# Nanobody recognition of the *Caenorhabditis elegans* BAZ-2 bromodomain

## The covered surface

The nanobody covered two neighbouring stretches of the bromodomain from *C. elegans* bromodomain adjacent to zinc finger domain protein 2. One was a largely hydrophobic loop leading into a short helix, and the other was the end of a second helix with the loop that follows it. All structures and changes in binding described here came from computational modelling of the interface, and none was measured.

Target sequence: LPKNMNKELCQLMLDELVVQANALPFLEPVNPKLVPGYKMIISKPMDLKTIRQKNEKLIYETPEDFAEDIELMFANCRQFNIDHSEIGRAGISLHKFFQKRWKQL

Starting nanobody: EVQLVESGGGLVQPGGSLTLSCAASGFTFSDYMMAWYRQAPGKKRELVAAISPAGKTGYMDSVKGRFTISRDNAKNSVYLQMNSLRAEDTAVYYCARGANAEKGILSWGQGTLVTVSS

Backbone model:
Amino acid sequence: LPKNMNKELCQLMLDELVVQANALPFLEPVNPKLVPGYKMIISKPMDLKTIRQKNEKLIYETPEDFAEDIELMFANCRQFNIDHSEIGRAGISLHKFFQKRWKQL
Amino acid sequence: EVQLVESGGGLVQPGGSLTLSCAASGFTFSDYMMAWYRQAPGKKRELVAAISPAGKTGYMDSVKGRFTISRDNAKNSVYLQMNSLRAEDTAVYYCARGANAEKGILSWGQGTLVTVSS
């Protein structure tokens, strides 16, 4: 696909993700001053705002590159939070939403 | 009442080893990030190692490969194994409970002194 069409596909997925109630913990980068130790534990932080910025700059050459950053975001959440925590549950639920919806696009 | 009680500090020669322990009570231990900080005389308190609720670890650069943080959720305890100790590791070491969904450090222990000297 041309990069502009890839950009618009990824933009549509992002628009659907950010309106989900479970997206709240993932809307912006974790602030390391407010969560000491996060960057010490999570070597490559990722969040929906950073992904949108990368998509706007056409950094994603393929839809799979975009999905890789989405998967990284969810993997970071699972590595940091236990599954039954509030944020852990939000991450698991949003991840399932992404997987189902991404296949449909 | 939240309590964090450190133990295991002491005097050790350069190259030696120590294991610090922190016994936690008064909260659901498994829900929280735990960390070790240290403060040398005349210096600011610095983050040494951290462990997420899920057990993922991280370290400051100067201690990587020498220190290991671990946790035992069944015993409500966090540990810091310190190997290949050097004089610059001399400090009071503090156990800390980090925020789960809120920000910052929520609780501190009283500290345990580690002295590395010939």
């Amino acid at each position: 696909l041309p990069k502009n069409m890839n950009k618009e596909l990824c933009q549509l997925m992002l628009d659907e993700l950010v309106v989900q109630a479970n997206a709240l913990p993932f809307l912006e980068p974790v602030n390391p001053k407010l969560v000491p130790g996060y960057k010490m534990i999570i070597s490559k932080p990722m969040d929906l705002k950073t992904i949108r910025q990368k998509n706007e700059k056409l950094i994603y050459e393929t839809p799979e590159d975009f999905a890789e950053d989405i998967e990284l975001m969810f993997a970071n959440c699972r590595q940091f939070n236990i599954d039954h925590s509030e944020i852990g549950r939000a991450g698991i639920s949003l991840h399932k939403f992404f997987q189902k919806r991404w296949k449909q696009l | 009442e939240v309590q964090l009680v450190e133990s295991g500090g002491g005097l050790v020669q350069p190259g030696g080893s120590l294991t610090l322990s922190c016994a936690a009570s008064g909260f659901t231990f498994s829900d929280y990030m735990m960390a070790w900080y240290r403060q040398a005389p005349g210096k600011k308190r610095e983050l040494v190692a951290a462990i997420s609720p899920a057990g993922k670890t991280g370290y400051m650069d100067s201690v990587k490969g020498r220190f290991t943080i671990s946790r035992d959720n069944a015993k409500n305890s966090v540990y810091l194994q310190m190997n290949s100790l050097r004089a610059e590791d001399t400090a009071v070491y503090y156990c800390a409970r980090g925020a789960n969904a809120e920000k910052g450090i929520l609780s501190w222990g009283q500290g345990t002194l580690v002295t590395v000297s010939s």

Residues are numbered sequentially along each chain, without an antibody numbering scheme. Initially, binder M33 in CDR1 lay against target P36, I41 and F80, while framework L47 met target M40. CDR2 covered target I41 and Q79 through I82, and CDR3 reached target L34 and P36. Each variant was compared with its parent, the best design up to that point.

## The CDR3 margin and the CDR2 strand

The change N100->A left predicted binding about the same. Both asparagine and alanine only grazed target I87, so the amide at this CDR3 position probably contributed little. The starting design remained the parent.

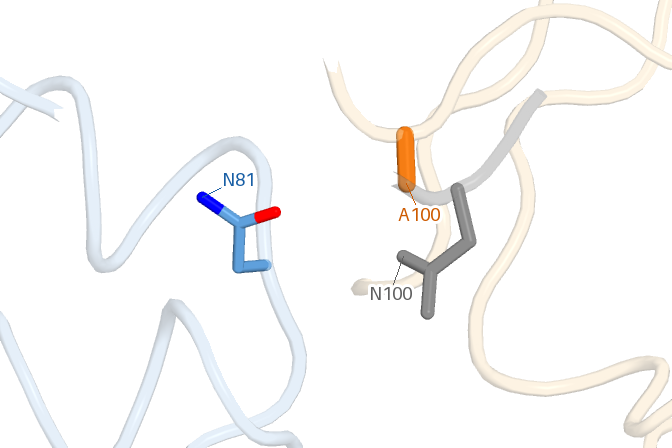
N100->A near target N81, with the old side chain in gray, the new one in orange and the target in blue. Dashes in these pictures mark polar contacts in a single prediction; only those that persist from model to model count as bonds in the text.

The variant combining K56->V and Y59->F was predicted to bind worse and was set aside. In the parent's CDR2, K56 rested on target I41 and Q79, while Y59 lightly touched target M40. Valine lacks the reach of lysine's long hydrocarbon stem and may have given up that packing. However, the variant could not be placed reliably on the target, and the two changes were not separated.

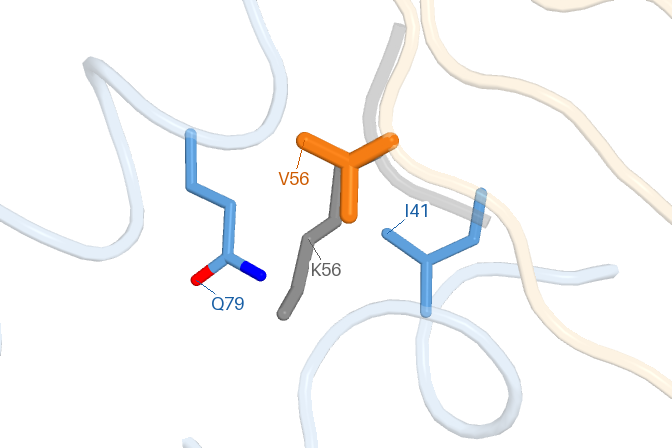
K56->V with target I41 and Q79.

For G58->I, the predicted effect was negative, and glycine was retained. This CDR2 residue made only slight contact with target M40 and I41. A branched side chain might crowd that surface or strain a backbone suited to glycine, although no dependable model of the variant complex was available to show either.

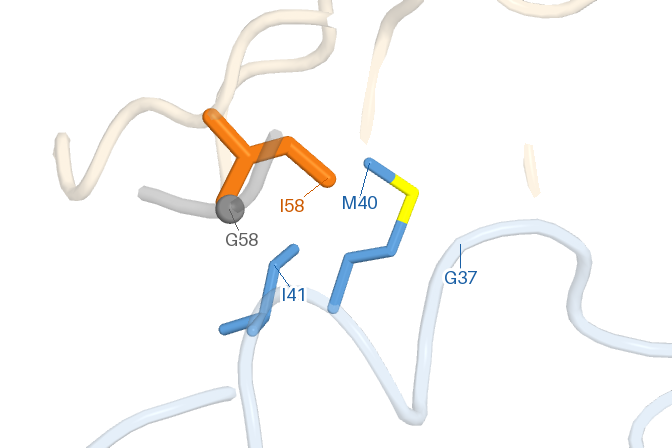
G58->I with target G37, M40 and I41.

## CDR1 and the surface around target P36 and F80

With M33->V, the nanobody was predicted to bind far better, and this variant became the parent. Methionine had contacted target P36, I41 and F80, whereas valine contacted V35, P36 and F80. Binder A35, Y37 and L47 also came to rest on target P36. In exchange, binder A50 and S52 lost their packing against target I41, and binder G104 lost its backbone hydrogen bond to target L34. The shorter hydrophobic side chain apparently let the body of the nanobody settle closer to the target's proline ring.

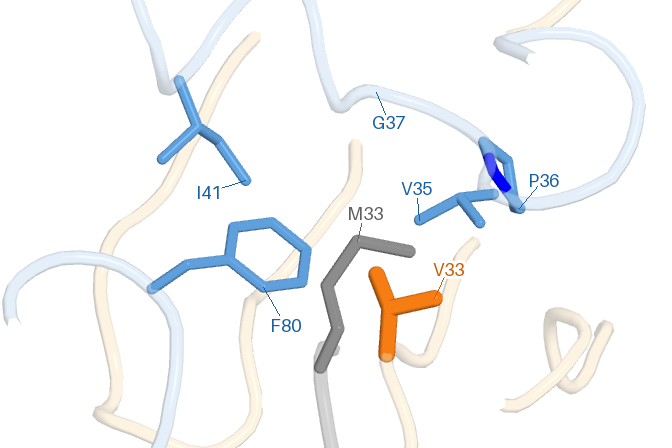
M33->V with target V35, P36, G37, I41 and F80.

Together, V33->M, A54->K and L106->V had a negative predicted effect and were not kept. In CDR2, K54 preserved alanine's contacts with target F80 and N81. It added packing on target Q79, a hydrogen bond to the backbone of target R78 and a salt bridge to target D83. Binder residue 106 stayed against target P36, and binder A50 gained contact with target G37. However, residue 33 lost target V35, and binder A35 and L47 withdrew from target P36. The return of methionine plausibly outweighed the new polar contacts, though the other changes may also have carried a cost.

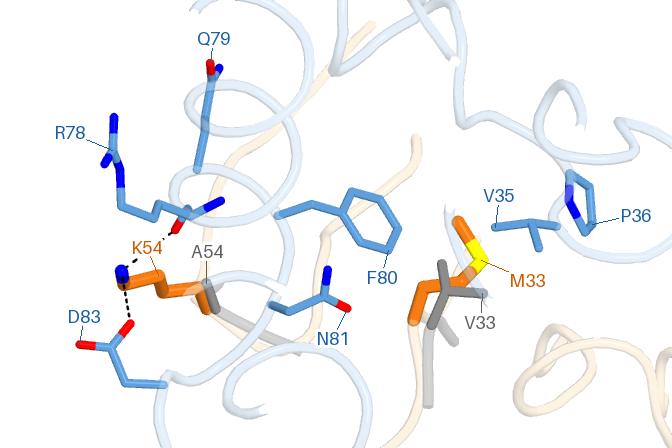
A54->K and V33->M with target V35, P36, R78 through N81, and D83.

## The edge at target M40 and the loop beneath CDR3

The pair Y59->I and N100->A was predicted to bind better, and both changes were carried forward. Like tyrosine, I59 only brushed target M40, while A100 had no persistent target contact. Elsewhere, binder L106 gained packing on target L34, and binder K56 lost it on target I41. The earlier neutrality of N100->A pointed tentatively to position 59, but that comparison involved another parent, and the local contacts did not explain the gain.

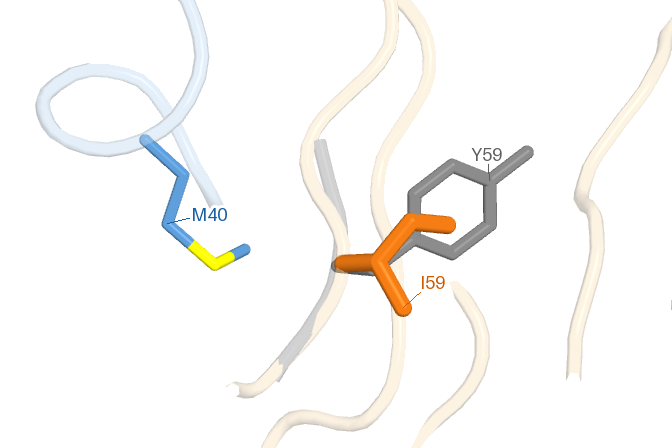
Y59->I with target M40.

The predicted effect of A99->S was negative, so the parent stood. In CDR3, A99 had both packed against target L34 and formed a backbone hydrogen bond with it. Serine kept only glancing contact with target L34 and V35. Its hydroxyl may have been less suited to these hydrophobic neighbours, shifting the loop enough to break the backbone pairing.

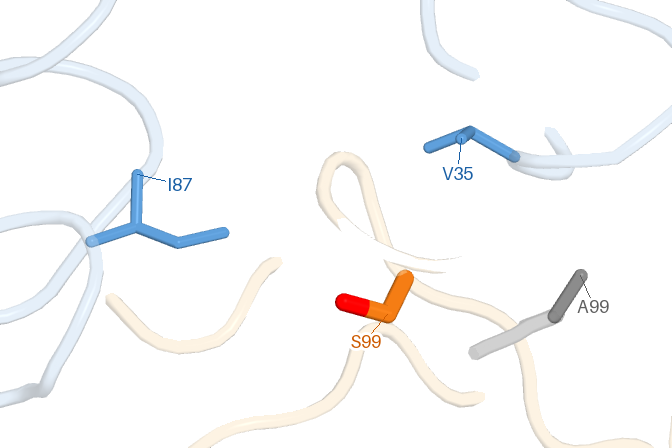
A99->S with target V35 and I87, the old binder superimposed on the new pose.

A variant carrying I59->F, G98->I and A99->S was predicted to bind better and became the parent. Where glycine had scarcely reached the target loop, I98 packed against target V35 and P36. F59 remained marginal to target M40, and S99 again gave up alanine's hold on target L34. Binder A50 and S52 regained target I41, and S52 recovered a hydrogen bond to the backbone of target Q79. Meanwhile, binder V33 lost target V35, and binder A35 and Y37 lost target P36. Hydrophobic filling by isoleucine was a reasonable explanation for the net gain, but no variant isolated it.

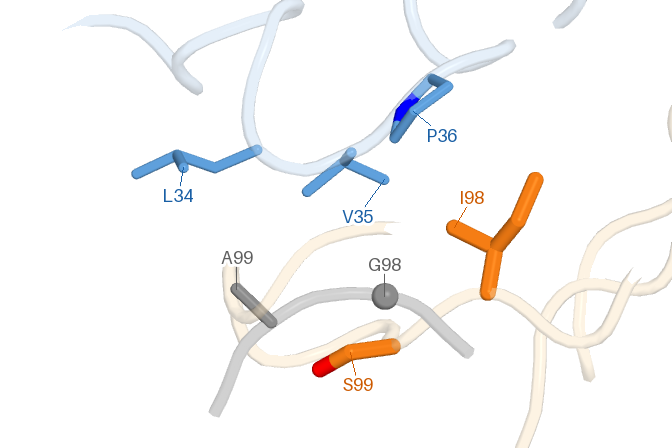
G98->I and A99->S with target L34, V35 and P36.

After S99->D, the nanobody was predicted to bind worse, and serine stayed. Both residues merely skirted target L34 and V35, so the contacts offered no clear cause. A carboxylate near this nonpolar patch may have been unfavourable.

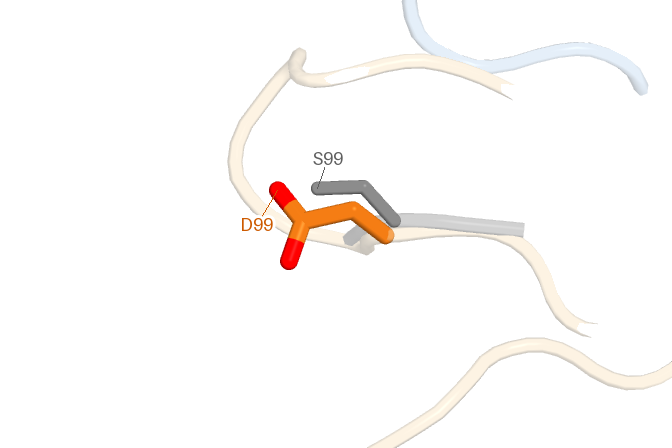
S99->D in CDR3, with no target residue near enough to be drawn.

## CDR2 at the helix end and CDR3 along the loop

Combining S52->G with T57->N had a strongly negative predicted effect, and neither change was kept. S52 had nestled against target I41 and F80 while hydrogen bonding to the backbone of target Q79 and F80. Glycine retained only faint contact with target I41 and Q79. Binder P53 also lost target I82, and binder A54 lost its packing and hydrogen bond with target F80. New contacts from binder D31 to target I82 and H84 evidently did not compensate. Since residue 57 remained peripheral, loss of the serine hydroxyl at the helix end was the likelier cause, though it was not tested alone.

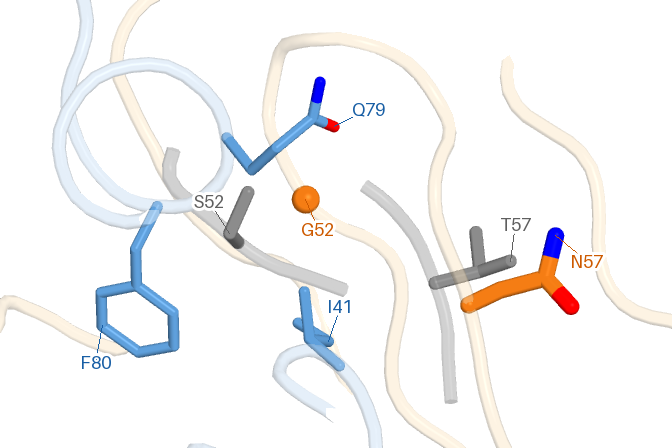
S52->G and T57->N with target I41, Q79 and F80.

The variant with A54->K and E102->L was predicted to bind far worse and was dropped. In the parent, A54 fitted against target F80 and N81 and shared a backbone hydrogen bond with F80. Binder E102 lay on target L34 and V35 and hydrogen bonded to the backbone of target N31, which a leucine side chain cannot do. The variant's placement was uncertain. Lysine had been accommodated at position 54 in an earlier model, so a simple clash there could not be assumed.

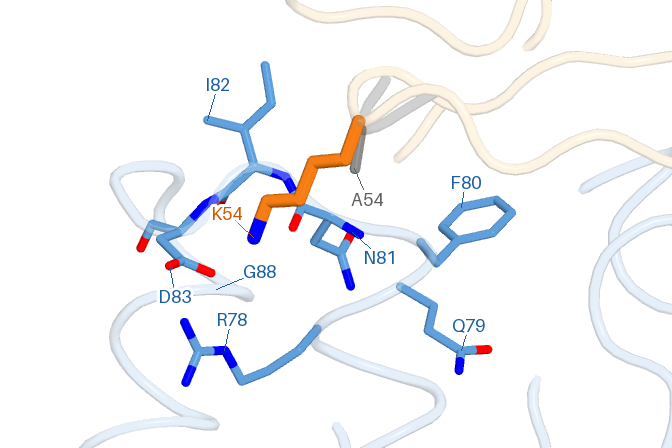
A54->K with target R78 through D83 and G88, the variant superimposed on the parent's pose.

For A54->K, K56->N and I105->P together, the predicted effect was strongly negative, leaving the parent in place. Besides the contacts of A54, the parent had K56 stretched across target I41, I42 and Q79, and I105 against target P36. No reliable arrangement emerged for the variant. Asparagine's shorter reach, proline's constraint on CDR3 and the added bulk at position 54 could each have contributed.

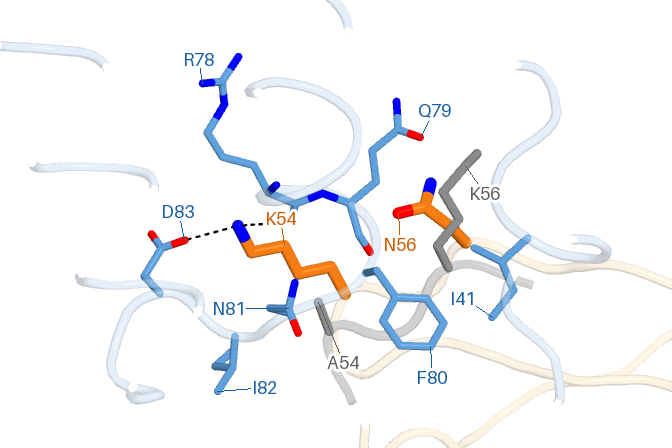
A54->K and K56->N with target I41 and R78 through D83.

The changes V33->A, A54->G and I105->L gave a variant predicted to bind far worse, and it was not retained. Binder V33 and A54 had both rested on target F80, so trimming them may have uncovered its aromatic ring. Leucine would also have presented a different shape to target P36. Without a trustworthy model of the complex, these remained inferences.

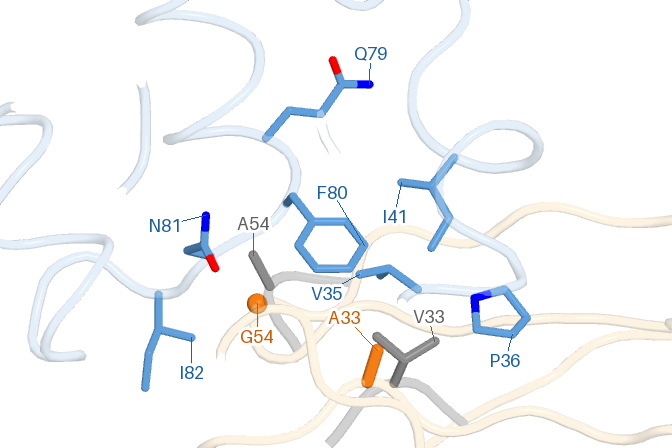
A54->G and V33->A with target V35, P36, I41 and Q79 through I82.

## The flanks near target M40 and L34

With G58->L, F59->L and S99->Y, the predicted effect was strongly negative, and the parent was unchanged. Binder G58 and F59 had been only loosely in touch with the short helix bearing target M40, and binder S99 with target L34 and V35. The variant had no well-defined binding mode. The result echoed G58->I and suggested little tolerance for a large residue there, although the other changes could have shared responsibility.

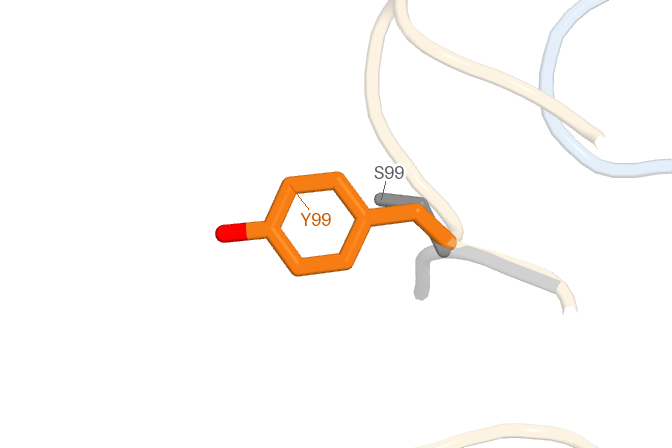
S99->Y with the variant superimposed on the parent's pose and no target residue near enough to be drawn.

The pair T57->R and S99->N was predicted to bind far worse and was not adopted. Both positions remained at the fringe of the interface, but binder K56 lost its packing on target I42, and binder E102 lost its hydrogen bond to the backbone of target N31. The changes may therefore have acted by displacing neighbours, though the contacts only partly explained so large an effect.

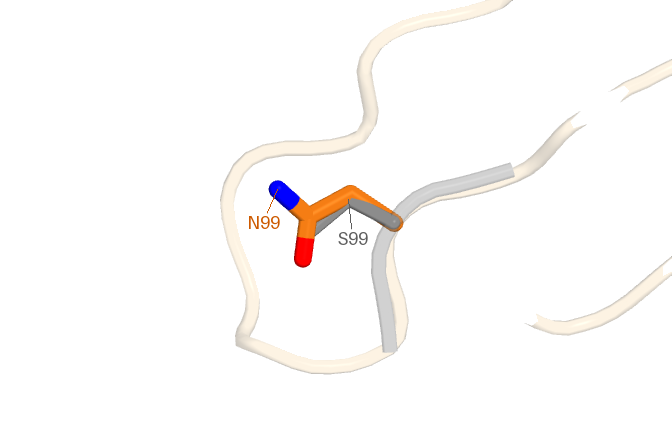
S99->N in CDR3, with no target residue close enough to be shown.

Introducing G58->Q, F59->L and G104->P had a strongly negative predicted effect, and the parent was retained. Its G104 formed a backbone hydrogen bond with target L34. Proline, which has no amide hydrogen and a restricted backbone, could have disrupted that pairing, while glutamine again added bulk near target M40 and I41. The variant could not be positioned with confidence, and the individual contributions were unresolved.

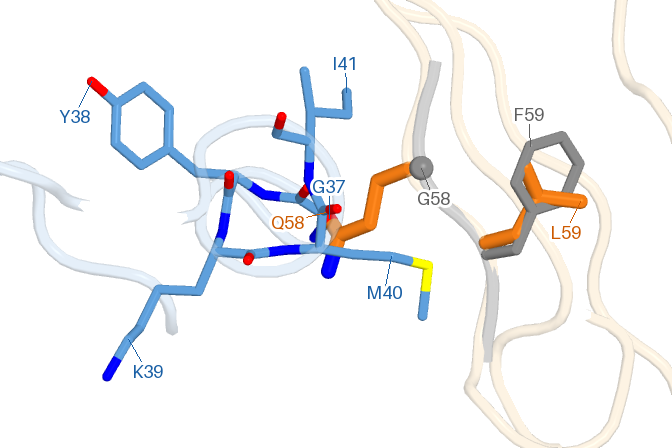
G58->Q and F59->L with target G37 through I41, the variant superimposed on the parent's pose.

## The interface as a whole

The best design carried M33->V, Y59->F, G98->I, A99->S and N100->A. It was predicted to bind far better than the starting nanobody, and its interface was modelled with confidence.

Best design: EVQLVESGGGLVQPGGSLTLSCAASGFTFSDYVMAWYRQAPGKKRELVAAISPAGKTGFMDSVKGRFTISRDNAKNSVYLQMNSLRAEDTAVYYCARISAAEKGILSWGQGTLVTVSS

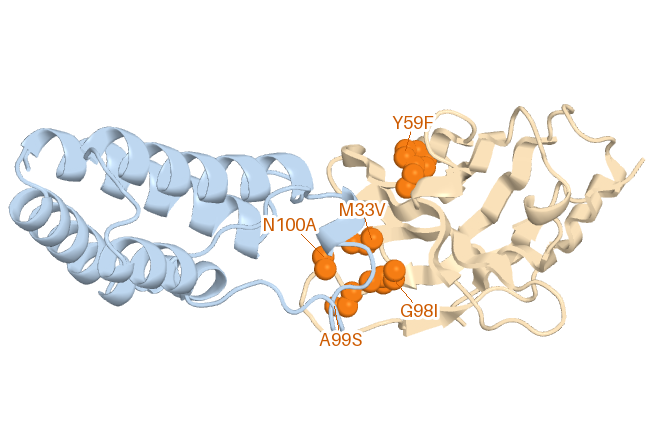
The whole complex, with the target in pale blue, the binder in pale orange and side chains that differ from the start as orange spheres.

The predictions favoured compact hydrophobic side chains over target V35, P36 and F80. Valine at binder position 33 had the clearest support, accompanied by isoleucines at 98 and 105. At the helix end, the favoured CDR2 kept a small hydrogen-bonding S52, with P53 and A54 close against target F80 and the long K56 reaching target I41, I42 and Q79. Binder L47 and A50 covered target M40 and I41, respectively. In CDR3, E102 supplied a polar partner for the backbone of target N31, while K103 and G104 paired their backbones with target L34.

The predictions disfavoured methionine at binder position 33, large residues in place of G58 and aspartate at 99. Serine at 99 was unfavourable alone, despite its presence in the best design. Combinations that stripped side chains from around target F80, put lysine at 54, shortened K56, replaced T57 or E102, or introduced proline at 104 or 105 also fared poorly. Overall, the models favoured close nonpolar packing supported by hydrogen bonds to the target backbone.